# Refining an antibody Fv against a DUF1844 protein

The starting design was an antibody Fv lying across a largely helical surface of a DUF1844 domain-containing protein from an Acidobacteriota bacterium. All structures and outcomes here were predicted by computation, and none was tested in the laboratory.

Target: MSHPTWHELYNAALIEFDLAKLPERVEATCQAIHQHRVQKGHTLSAEERKELDDALRVLFTLMQRAA

Starting design: VH: EVQLLESGPELVRLGASVKVSCKASGYTFTDYAMYWVKQSHGKSLEWIGYIYPGDGYTSYNQKFKGKATLTVDKSSSTAFMHLNSLTSEDSAVYYCARIDFFSGGKYTNAYWGQGTSVTVSS VL: DIVMTQAAPSVPVTPGESVSISCRSSKSFDDIDLLLFFYWFLQRPGQSPQLLIYRASKRQSGVPDRFSGSGSGTAFTLRISKVEAEDVGVYYCMQSLQGPITFGGGTKLDVK

Folding the sequences together gives this model.
């Protein structure tokens, strides 16, 4: 495998219990989500858009609770 | 098809060590964390820790630090758990598992090994 | 650590009856997005655990619709309507909201 998908990065962030490492994992996941949106463009389904938005919202919630 | 195949039952002496293996197939081994779970006396489930095989990153339940060591061999897609200084409290069934926390139907799943019984003779 | 409490260690049930299994968390899942971190597992006799419910209320593929999960905050319920003989086993709640990952003590469903 040449690089992780946004799913793999998201899963890694969801199980990161070290609060010092969590921001790095969240940032990596956000970047991967952004790249996925750019690559897909208008072919992104409504279901997939909701999936990406939900993931971003969960990541922000995790970051807020870590503070 | 994702499968996790654990090594066979172990009968070991007090104070000895044991290494349990978990061979993964059906997915890219380095992309997902491998969890280890202890089940004592057929009822309680305790999370030991996980290892991310891609970079070797580990996260341990503090209760098992010093007792358990998690490693992988990427070339054989095999995860290992080493238990040292065995006592009767270490007698249990040990599972490896891949638990996907991402939600979305087809992406959420949990895969468990068949369990490895470790019996520490006292 | 987050303590997951399943107050009933076992429940005898007759096929066709409905039953509810409760789980209480020592920490509140006070945001609907945090329900992602709450799961139910089933361990049938002699088998490994299997995922039953994810995101507190979503059935895993292949799980019959007689199983339903609900709850928020600190209180969660797994309901099984019209229990069948093959539903026998131990049901565990689990949280991954914060480390360490913890399981409830389990509730054995003893189908007569």
């Amino acid at each position: 495998m040449s690089h992780p998908t946004w799913h793999e990065l998201y899963n890694a962030a969801l199980i990161e219990f070290d609060l010092a490492k969590l921001p790095e994992r969240v940032e990596a996941t956000c970047q991967a989500i952004h790249q996925h949106r750019v690559q897909k463009g208008h072919t992104l389904s409504a279901e997939e858009r909701k999936e990406l938005d939900d993931a971003l919202r969960v990541l922000f919630t995790l970051m807020q609770r870590a503070a | 098809e994702v499968q996790l195949l654990e090594s066979g039952p172990e009968l070991v002496r007090l104070g000895a060590s044991v290494k349990v293996s978990c061979k993964a197939s059906g997915y890219t081994f380095t992309d997902y964390a491998m969890y280890w779970v202890k089940q004592s006396h057929g009822k309680s489930l305790e999370w030991i820790g996980y290892i991310y095989p891609g970079d070797g990153y580990t996260s341990y339940n503090q209760k098992f630090k010093g007792k358990a060591t998690l490693t992988v061999d990427k070339s054989s897609s095999t995860a290992f758990m080493h238990l040292n200084s065995l006592t009767s409290e270490d007698s249990a069934v040990y599972y490896c598992a891949r638990i996907d926390f991402f939600s979305g139907g087809k992406y959420t799943n949990a895969y468990w090994g068949q369990g490895t019984s470790v019996t520490v003779s006292s | 650590d987050i303590v997951m409490t399943q107050a009933a260690p076992s429940v005898p049930v007759t096929p066709g009856e409905s039953v509810s299994i409760s789980c209480r968390s020592s920490k509140s899942f006070d945001d609907i997005d945090l329900l992602l971190f709450f799961y139910w597992f089933l361990q049938r006799p002699g088998q490994s655990p299997q995922l039953l419910i994810y995101r507190a209320s979503k059935r895993q593929s292949g799980v019959p619709d007689r199983f339903s999960g609900s709850g928020s905050g600190t209180a969660f319920t797994l309901r099984i309507s019209k229990v069948e003989a093959e539903d026998v086993g131990v049901y565990y709640c689990m949280q991954s909201l914060q480390g360490p990952i913890t399981f409830g003590g389990g509730t054995k469903l003893d189908v007569k």

Numbering runs sequentially along each chain. Binder residues carry HC (heavy chain) or LC (light chain), and unprefixed residues belong to the target.

CDR-H1 met E8, CDR-H2 covered I15 and the loop containing E16 and F17, and CDR-H3 reached Y10, N11 and E51. CDR-L1 rested on L14 and the helical stretch from R57 to R65.

## 1. LC L34H

LC L34 lay against T61 and R65. With histidine there, predicted affinity decreased. The ring hydrogen-bonded to R65, but this apparently did not repay the loss of leucine's packing. HC F102 also lost contact with W6 and E51.

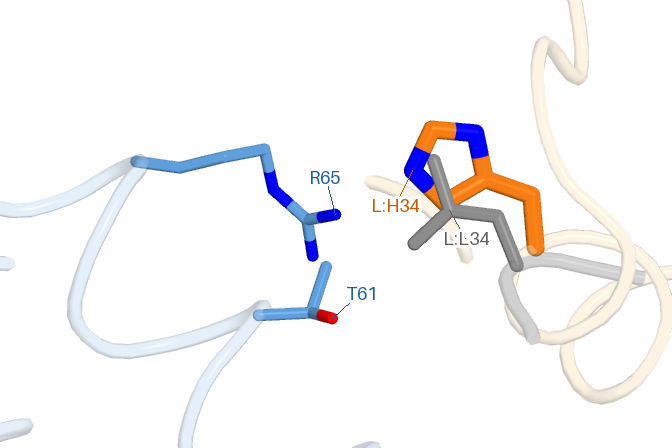
LC L34H beside T61 and R65, with the old side chain gray, the new one orange and target residues blue. These views use one predicted model apiece and draw its polar contacts as dashes; some don't hold up in repeat predictions, and the text doesn't count them.

## 2. HC Y50R and LC I101S

HC Y50 hydrogen-bonded to the I15 backbone and contacted I15 and F17, while LC I101 also leaned on F17. The variant ranked far worse. In a shifted pose, arginine kept the backbone bond but approached R25, and serine made only glancing contacts. Charge repulsion and poorer cover for F17 may both have contributed.

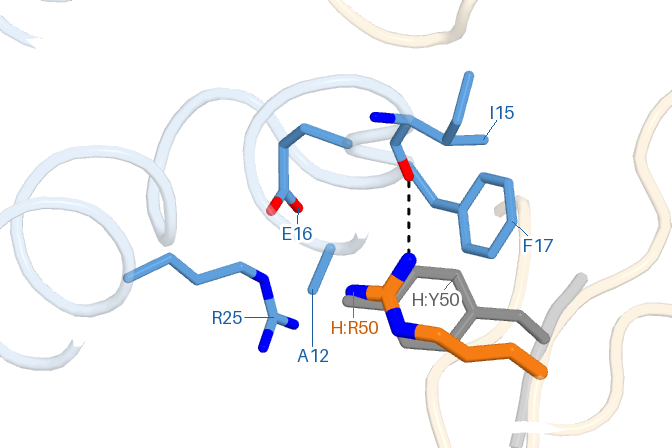
HC Y50R near I15, F17 and R25, with the designs superposed.

## 3. HC S59Y and LC F37W

HC S59 grazed F17, whereas LC F37 nestled among L14, V58 and L62. Enlarging both was predicted to destabilize the complex severely. No reliable binding arrangement emerged, so crowding at either site was only a possible explanation.

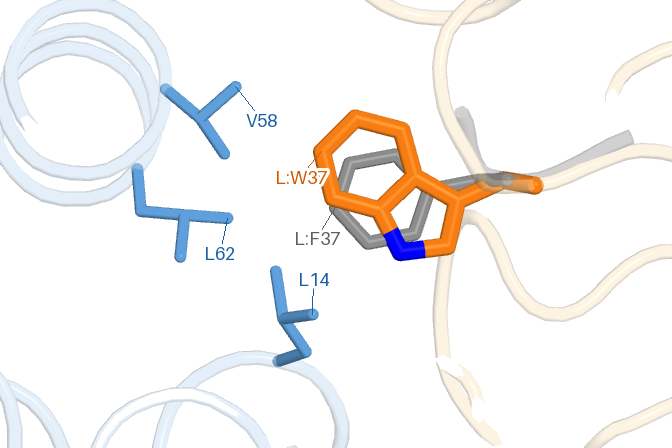
LC F37W with L14, V58 and L62.

## 4. LC S28N

LC S28 made marginal contact with R65. The asparagine variant ranked worse. The new side chain found no steady partner, and the salt bridge from LC D30 to R65 disappeared, suggesting that serine had helped position CDR-L1.

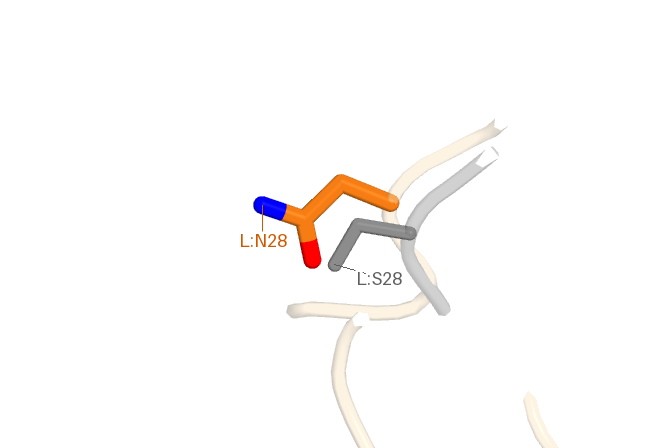
The site of LC S28N.

## 5. HC Y50G and HC Y107R

HC Y50 engaged I15 and F17, while HC Y107 had no lasting target contact. Predicted affinity decreased sharply, and the Fv could not be placed with confidence. Removing an interfacial ring was a plausible cause, although the arginine may also have mattered.

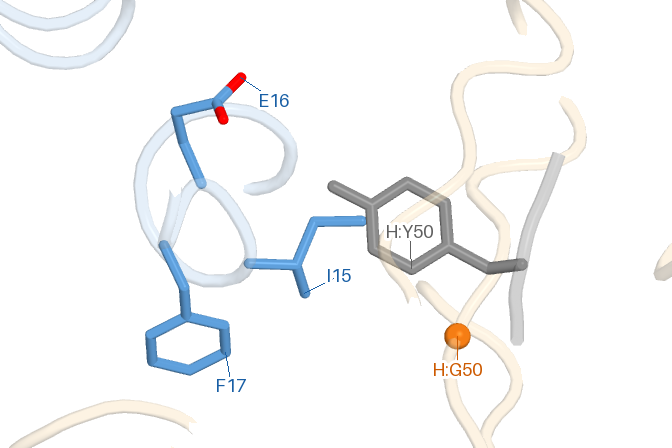
HC Y50G with I15, E16 and F17.

## 6. LC D30N and LC I101T

LC D30 formed a salt bridge with R65, and LC I101 rested on F17. The modelled interface deteriorated greatly, leaving no dependable pose. The pair removed a complementary charge and reduced a hydrophobic side chain, either of which could have been costly.

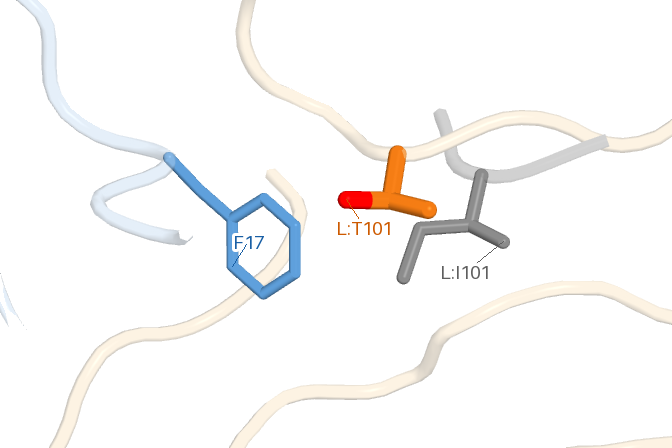
LC I101T with F17.

## 7. HC D31S and HC F102Y

HC D31 sat against the similarly charged E8. HC F102 contacted W6, H7, Y10 and E51, and its backbone hydrogen-bonded to N11. Predicted affinity increased, and this variant became the incumbent, the best design so far. Serine hydrogen-bonded to E8, while tyrosine kept the ring's contacts and added a hydrogen bond to E51. Both relief of repulsion and the added hydroxyl could have helped.

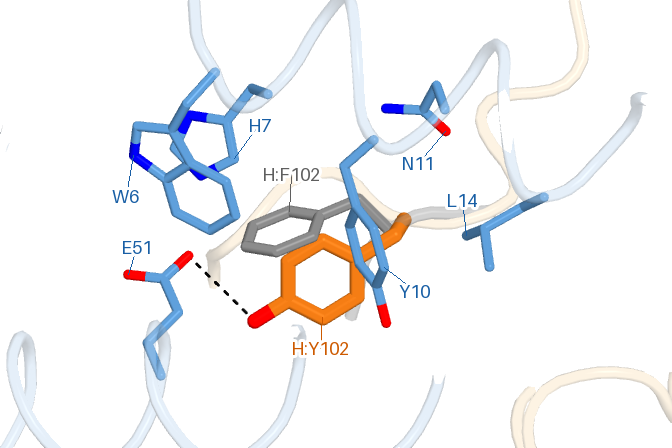
HC F102Y among W6, H7, Y10, N11 and E51.

## 8. HC Y50I and LC Q98Y

HC Y50 held I15 through packing and a hydrogen bond, and LC Q98 skimmed F17. This pair ranked far worse than the incumbent. Isoleucine touched I15 without the bond, the new tyrosine lay against R65, and HC Y102 lost its H7 and N11 contacts. The new packing apparently could not offset those losses.

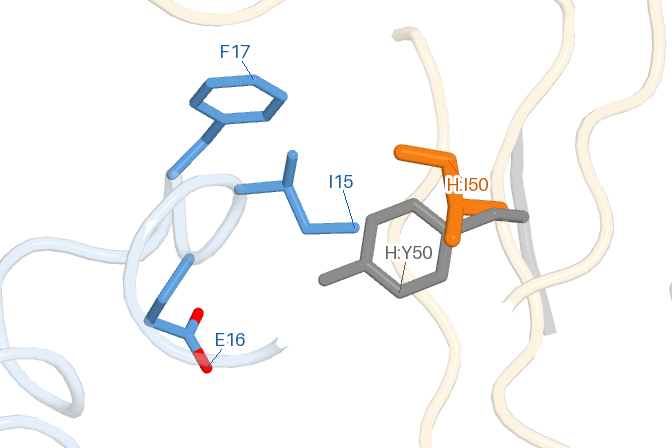
HC Y50I with I15, E16 and F17.

## 9. LC K27L

LC K27 placed a positive charge near R65. Leucine was predicted to stabilize the complex and was carried forward. It scarcely contacted R65, so the gain probably came from removing repulsion. A peripheral residue can matter through charge alone.

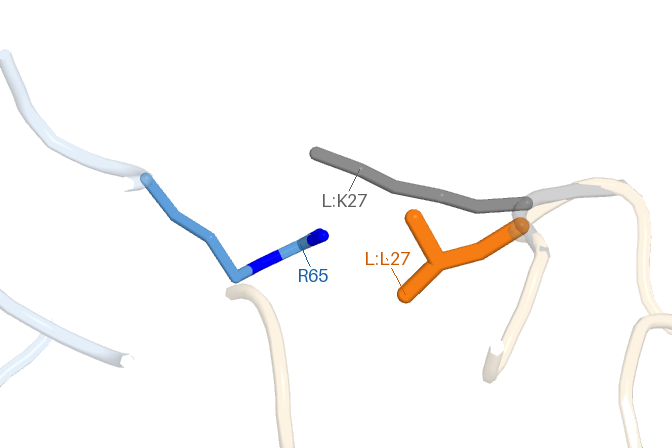
LC K27L beside R65.

## 10. HC Y57H and LC L97D

HC Y57 hydrogen-bonded to E16 and lay along E16 and K21, while LC L97 brushed F17, L62 and R65. A large decrease in predicted affinity followed. No pose was trustworthy enough to explain it, though histidine's shorter reach and a carboxylate near hydrophobic residues were both candidates.

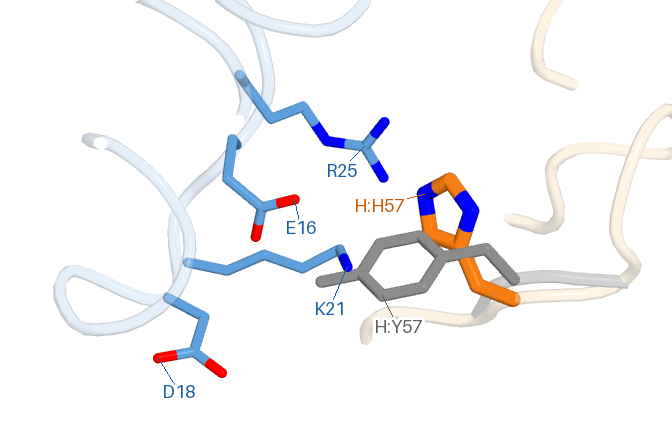
HC Y57H near E16 and K21, overlaid on the earlier pose.

## 11. LC D30N and LC G99D

In the incumbent, LC D30 only grazed R65, as LC G99 did F17. The variant ranked far worse. It adopted a different pose, with LC D99 hydrogen-bonding to target H34 and contacting V38. Aspartate may have been poorly tolerated near F17, but LC D30N, shared with variant 6, could also have been responsible.

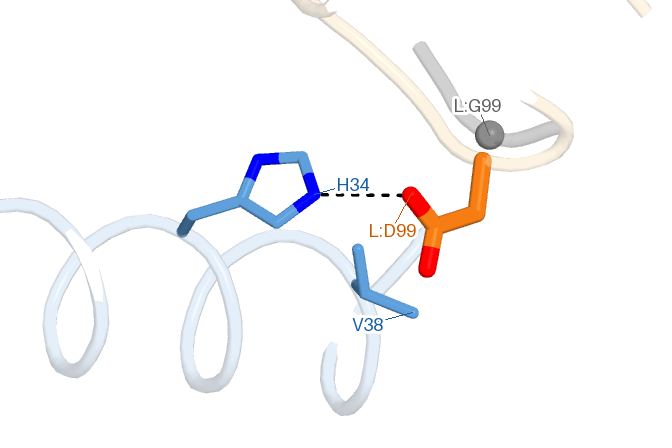
LC G99D with target H34 and V38, the designs superposed.

## 12. HC Y57F and HC Y102F

HC Y57 and HC Y102 hydrogen-bonded to E16 and E51, respectively. Without their hydroxyls, the modelled interface deteriorated markedly. Both bonds vanished, and the rings retained packing only with K21 and H7, respectively. The hydroxyls may therefore have helped seat the rings, though their separate contributions were unresolved.

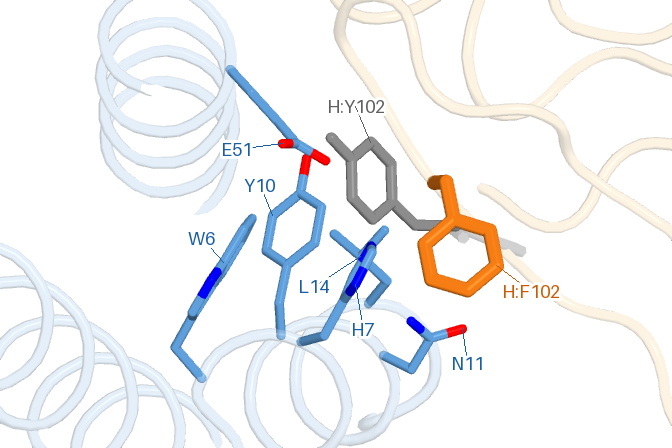
HC Y102F with H7, Y10, N11 and E51.

## 13. HC F101Q and HC G104S

HC F101 touched I15 and bonded through its backbone to N11, while HC G104 hardly reached E51. The modelled interface improved, and both mutations entered the incumbent. Glutamine kept the old contacts and added L14, and serine hydrogen-bonded to H7 and E51. Together these gains seemingly outweighed the lost contact between LC L36 and V58.

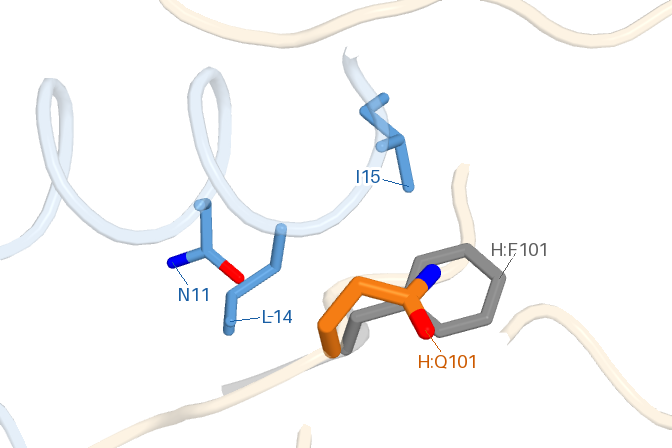
HC F101Q with N11, L14 and I15.

## 14. HC Y102K and LC L97F

HC Y102 engaged H7, Y10, N11 and E51, whereas LC L97 lightly touched F17, L62 and R65. The mutations were predicted to destabilize the complex. Phenylalanine settled against R65, but lysine merely grazed Y10 and formed no salt bridge with E51. HC Q101 and HC S104 lost their hydrogen bonds, suggesting that the ring had supported neighbouring CDR-H3 contacts.

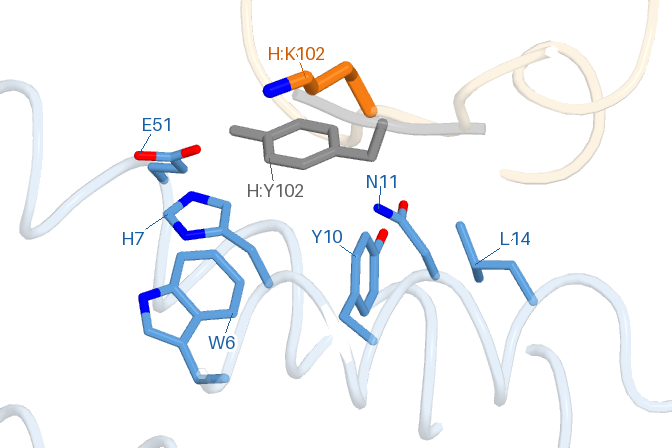
HC Y102K with H7, Y10 and E51.

## 15. HC Y52K and LC G99P

HC Y52 covered A12 and I15 and hydrogen-bonded to the A12 backbone, while LC G99 skimmed F17. Predicted affinity decreased steeply. Proline contacted F17, and lysine formed a salt bridge with E16 but sat near R25. Despite other new contacts, HC Y57 lost E16 and K21, so lysine may have displaced an existing interaction while adding repulsion.

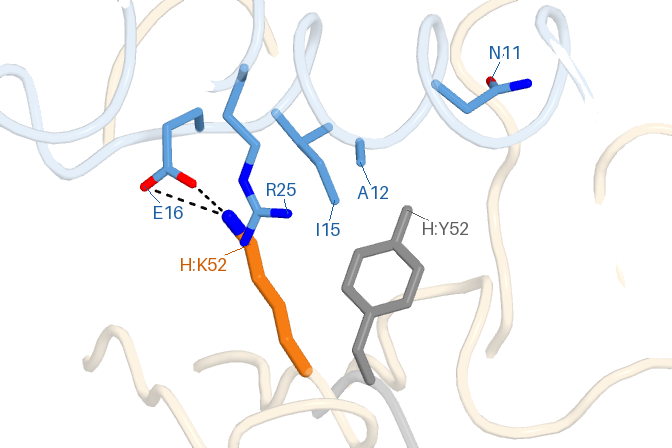
HC Y52K with A12, I15, E16 and R25.

## 16. HC S31K and HC Y50V

HC S31 hydrogen-bonded to E8, and HC Y50 to the I15 backbone. The combination ranked worse. Lysine paired with E8 and HC D55 with R25, but valine offered I15 only packing, and HC Y57 left K21. The new salt bridges apparently did not make up for the missing tyrosine.

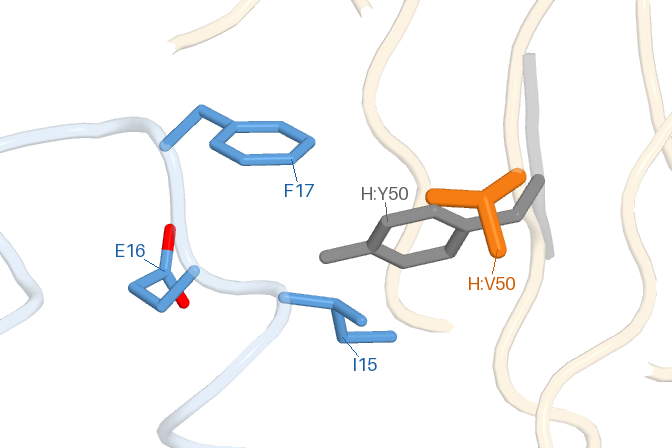
HC Y50V with I15, E16 and F17.

## 17. HC Y50L and LC G99E

HC Y50 lay on I15 and bonded to its backbone, and LC G99 bordered F17. Replacing them was predicted to destabilize the complex greatly, and the pose became uncertain. Leucine could not supply tyrosine's hydrogen bond, and glutamate may have been ill-suited to F17's surroundings.

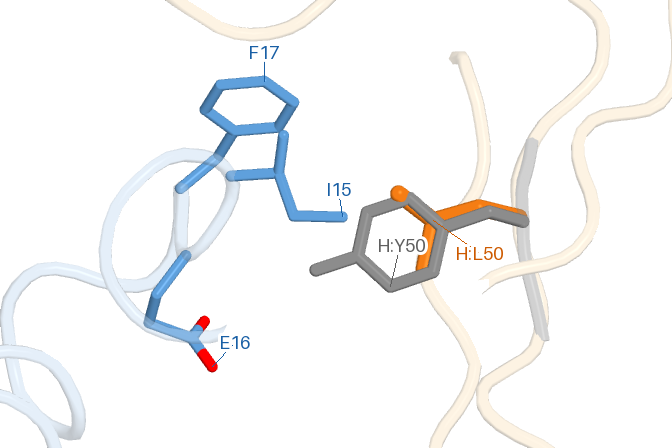
HC Y50L near I15, E16 and F17, overlaid on the earlier pose.

## 18. HC Y32I and LC S96Q

HC Y32 made faint contact with E8, and LC S96 with L14 and F17. Predicted affinity was essentially unchanged, so the incumbent stayed. Isoleucine brushed N11, and glutamine grazed L14, I15 and F17. HC Y50 gained contact with F17 while HC Q101 lost its bond to N11, changes that may have cancelled.

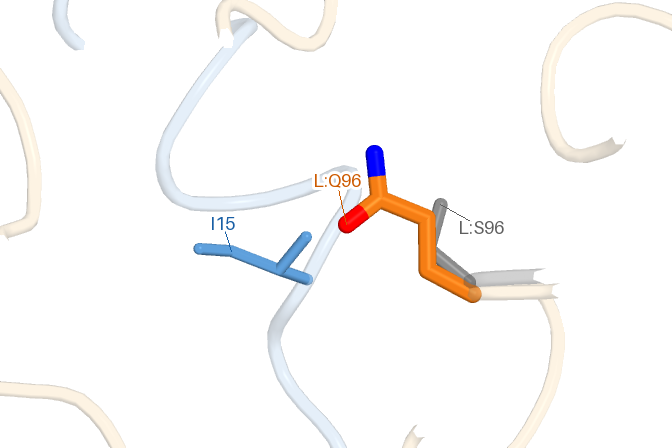
LC S96Q beside I15.

## The final design

The best design was variant 13, which ranked far better than the start and had a confidently predicted interface. It carried HC D31S, HC F101Q, HC F102Y, HC G104S and LC K27L.

Final design: VH: EVQLLESGPELVRLGASVKVSCKASGYTFTSYAMYWVKQSHGKSLEWIGYIYPGDGYTSYNQKFKGKATLTVDKSSSTAFMHLNSLTSEDSAVYYCARIDQYSSGKYTNAYWGQGTSVTVSS VL: DIVMTQAAPSVPVTPGESVSISCRSSLSFDDIDLLLFFYWFLQRPGQSPQLLIYRASKRQSGVPDRFSGSGSGTAFTLRISKVEAEDVGVYYCMQSLQGPITFGGGTKLDVK

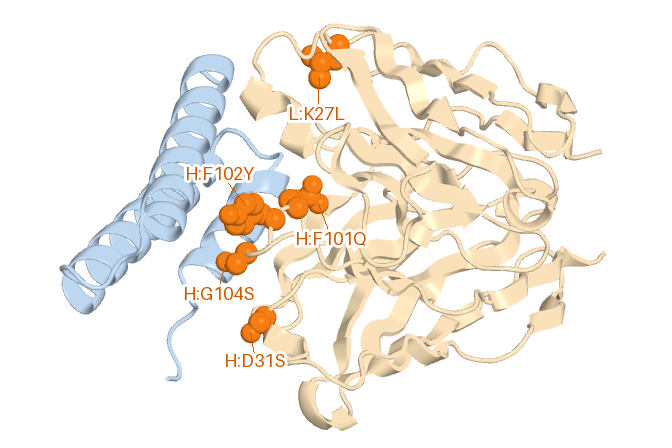
The final complex, with the target pale blue, the binder pale orange and mutated side chains as orange spheres.

## What this target wanted

The predictions favored tyrosines that combined packing with hydrogen bonding: HC Y50 and HC Y52 at the I15 and A12 backbones, HC Y57 at E16, and HC Y102 at E51. Small polar side chains suited HC 31, facing E8, and HC 104, facing H7 and E51, alongside glutamine at HC 101, although these arrived in paired mutations.

Hydrophobic side chains covered the nonpolar surface, with LC L36 and LC F37 on the patch formed by L14, V58 and L62, and HC W47 and LC I101 on F17. LC D33 paired with R57. Near R65, the models preferred leucine at LC 27 and LC 34, and serine at LC 28.

The predictions argued against placing like charges near E8, R25 or R65, and against trading established packing for an isolated polar bond. Every variant that replaced HC Y50, LC G99 or LC I101 ranked worse, though always with a second mutation present, so the cautious choice was to preserve all three.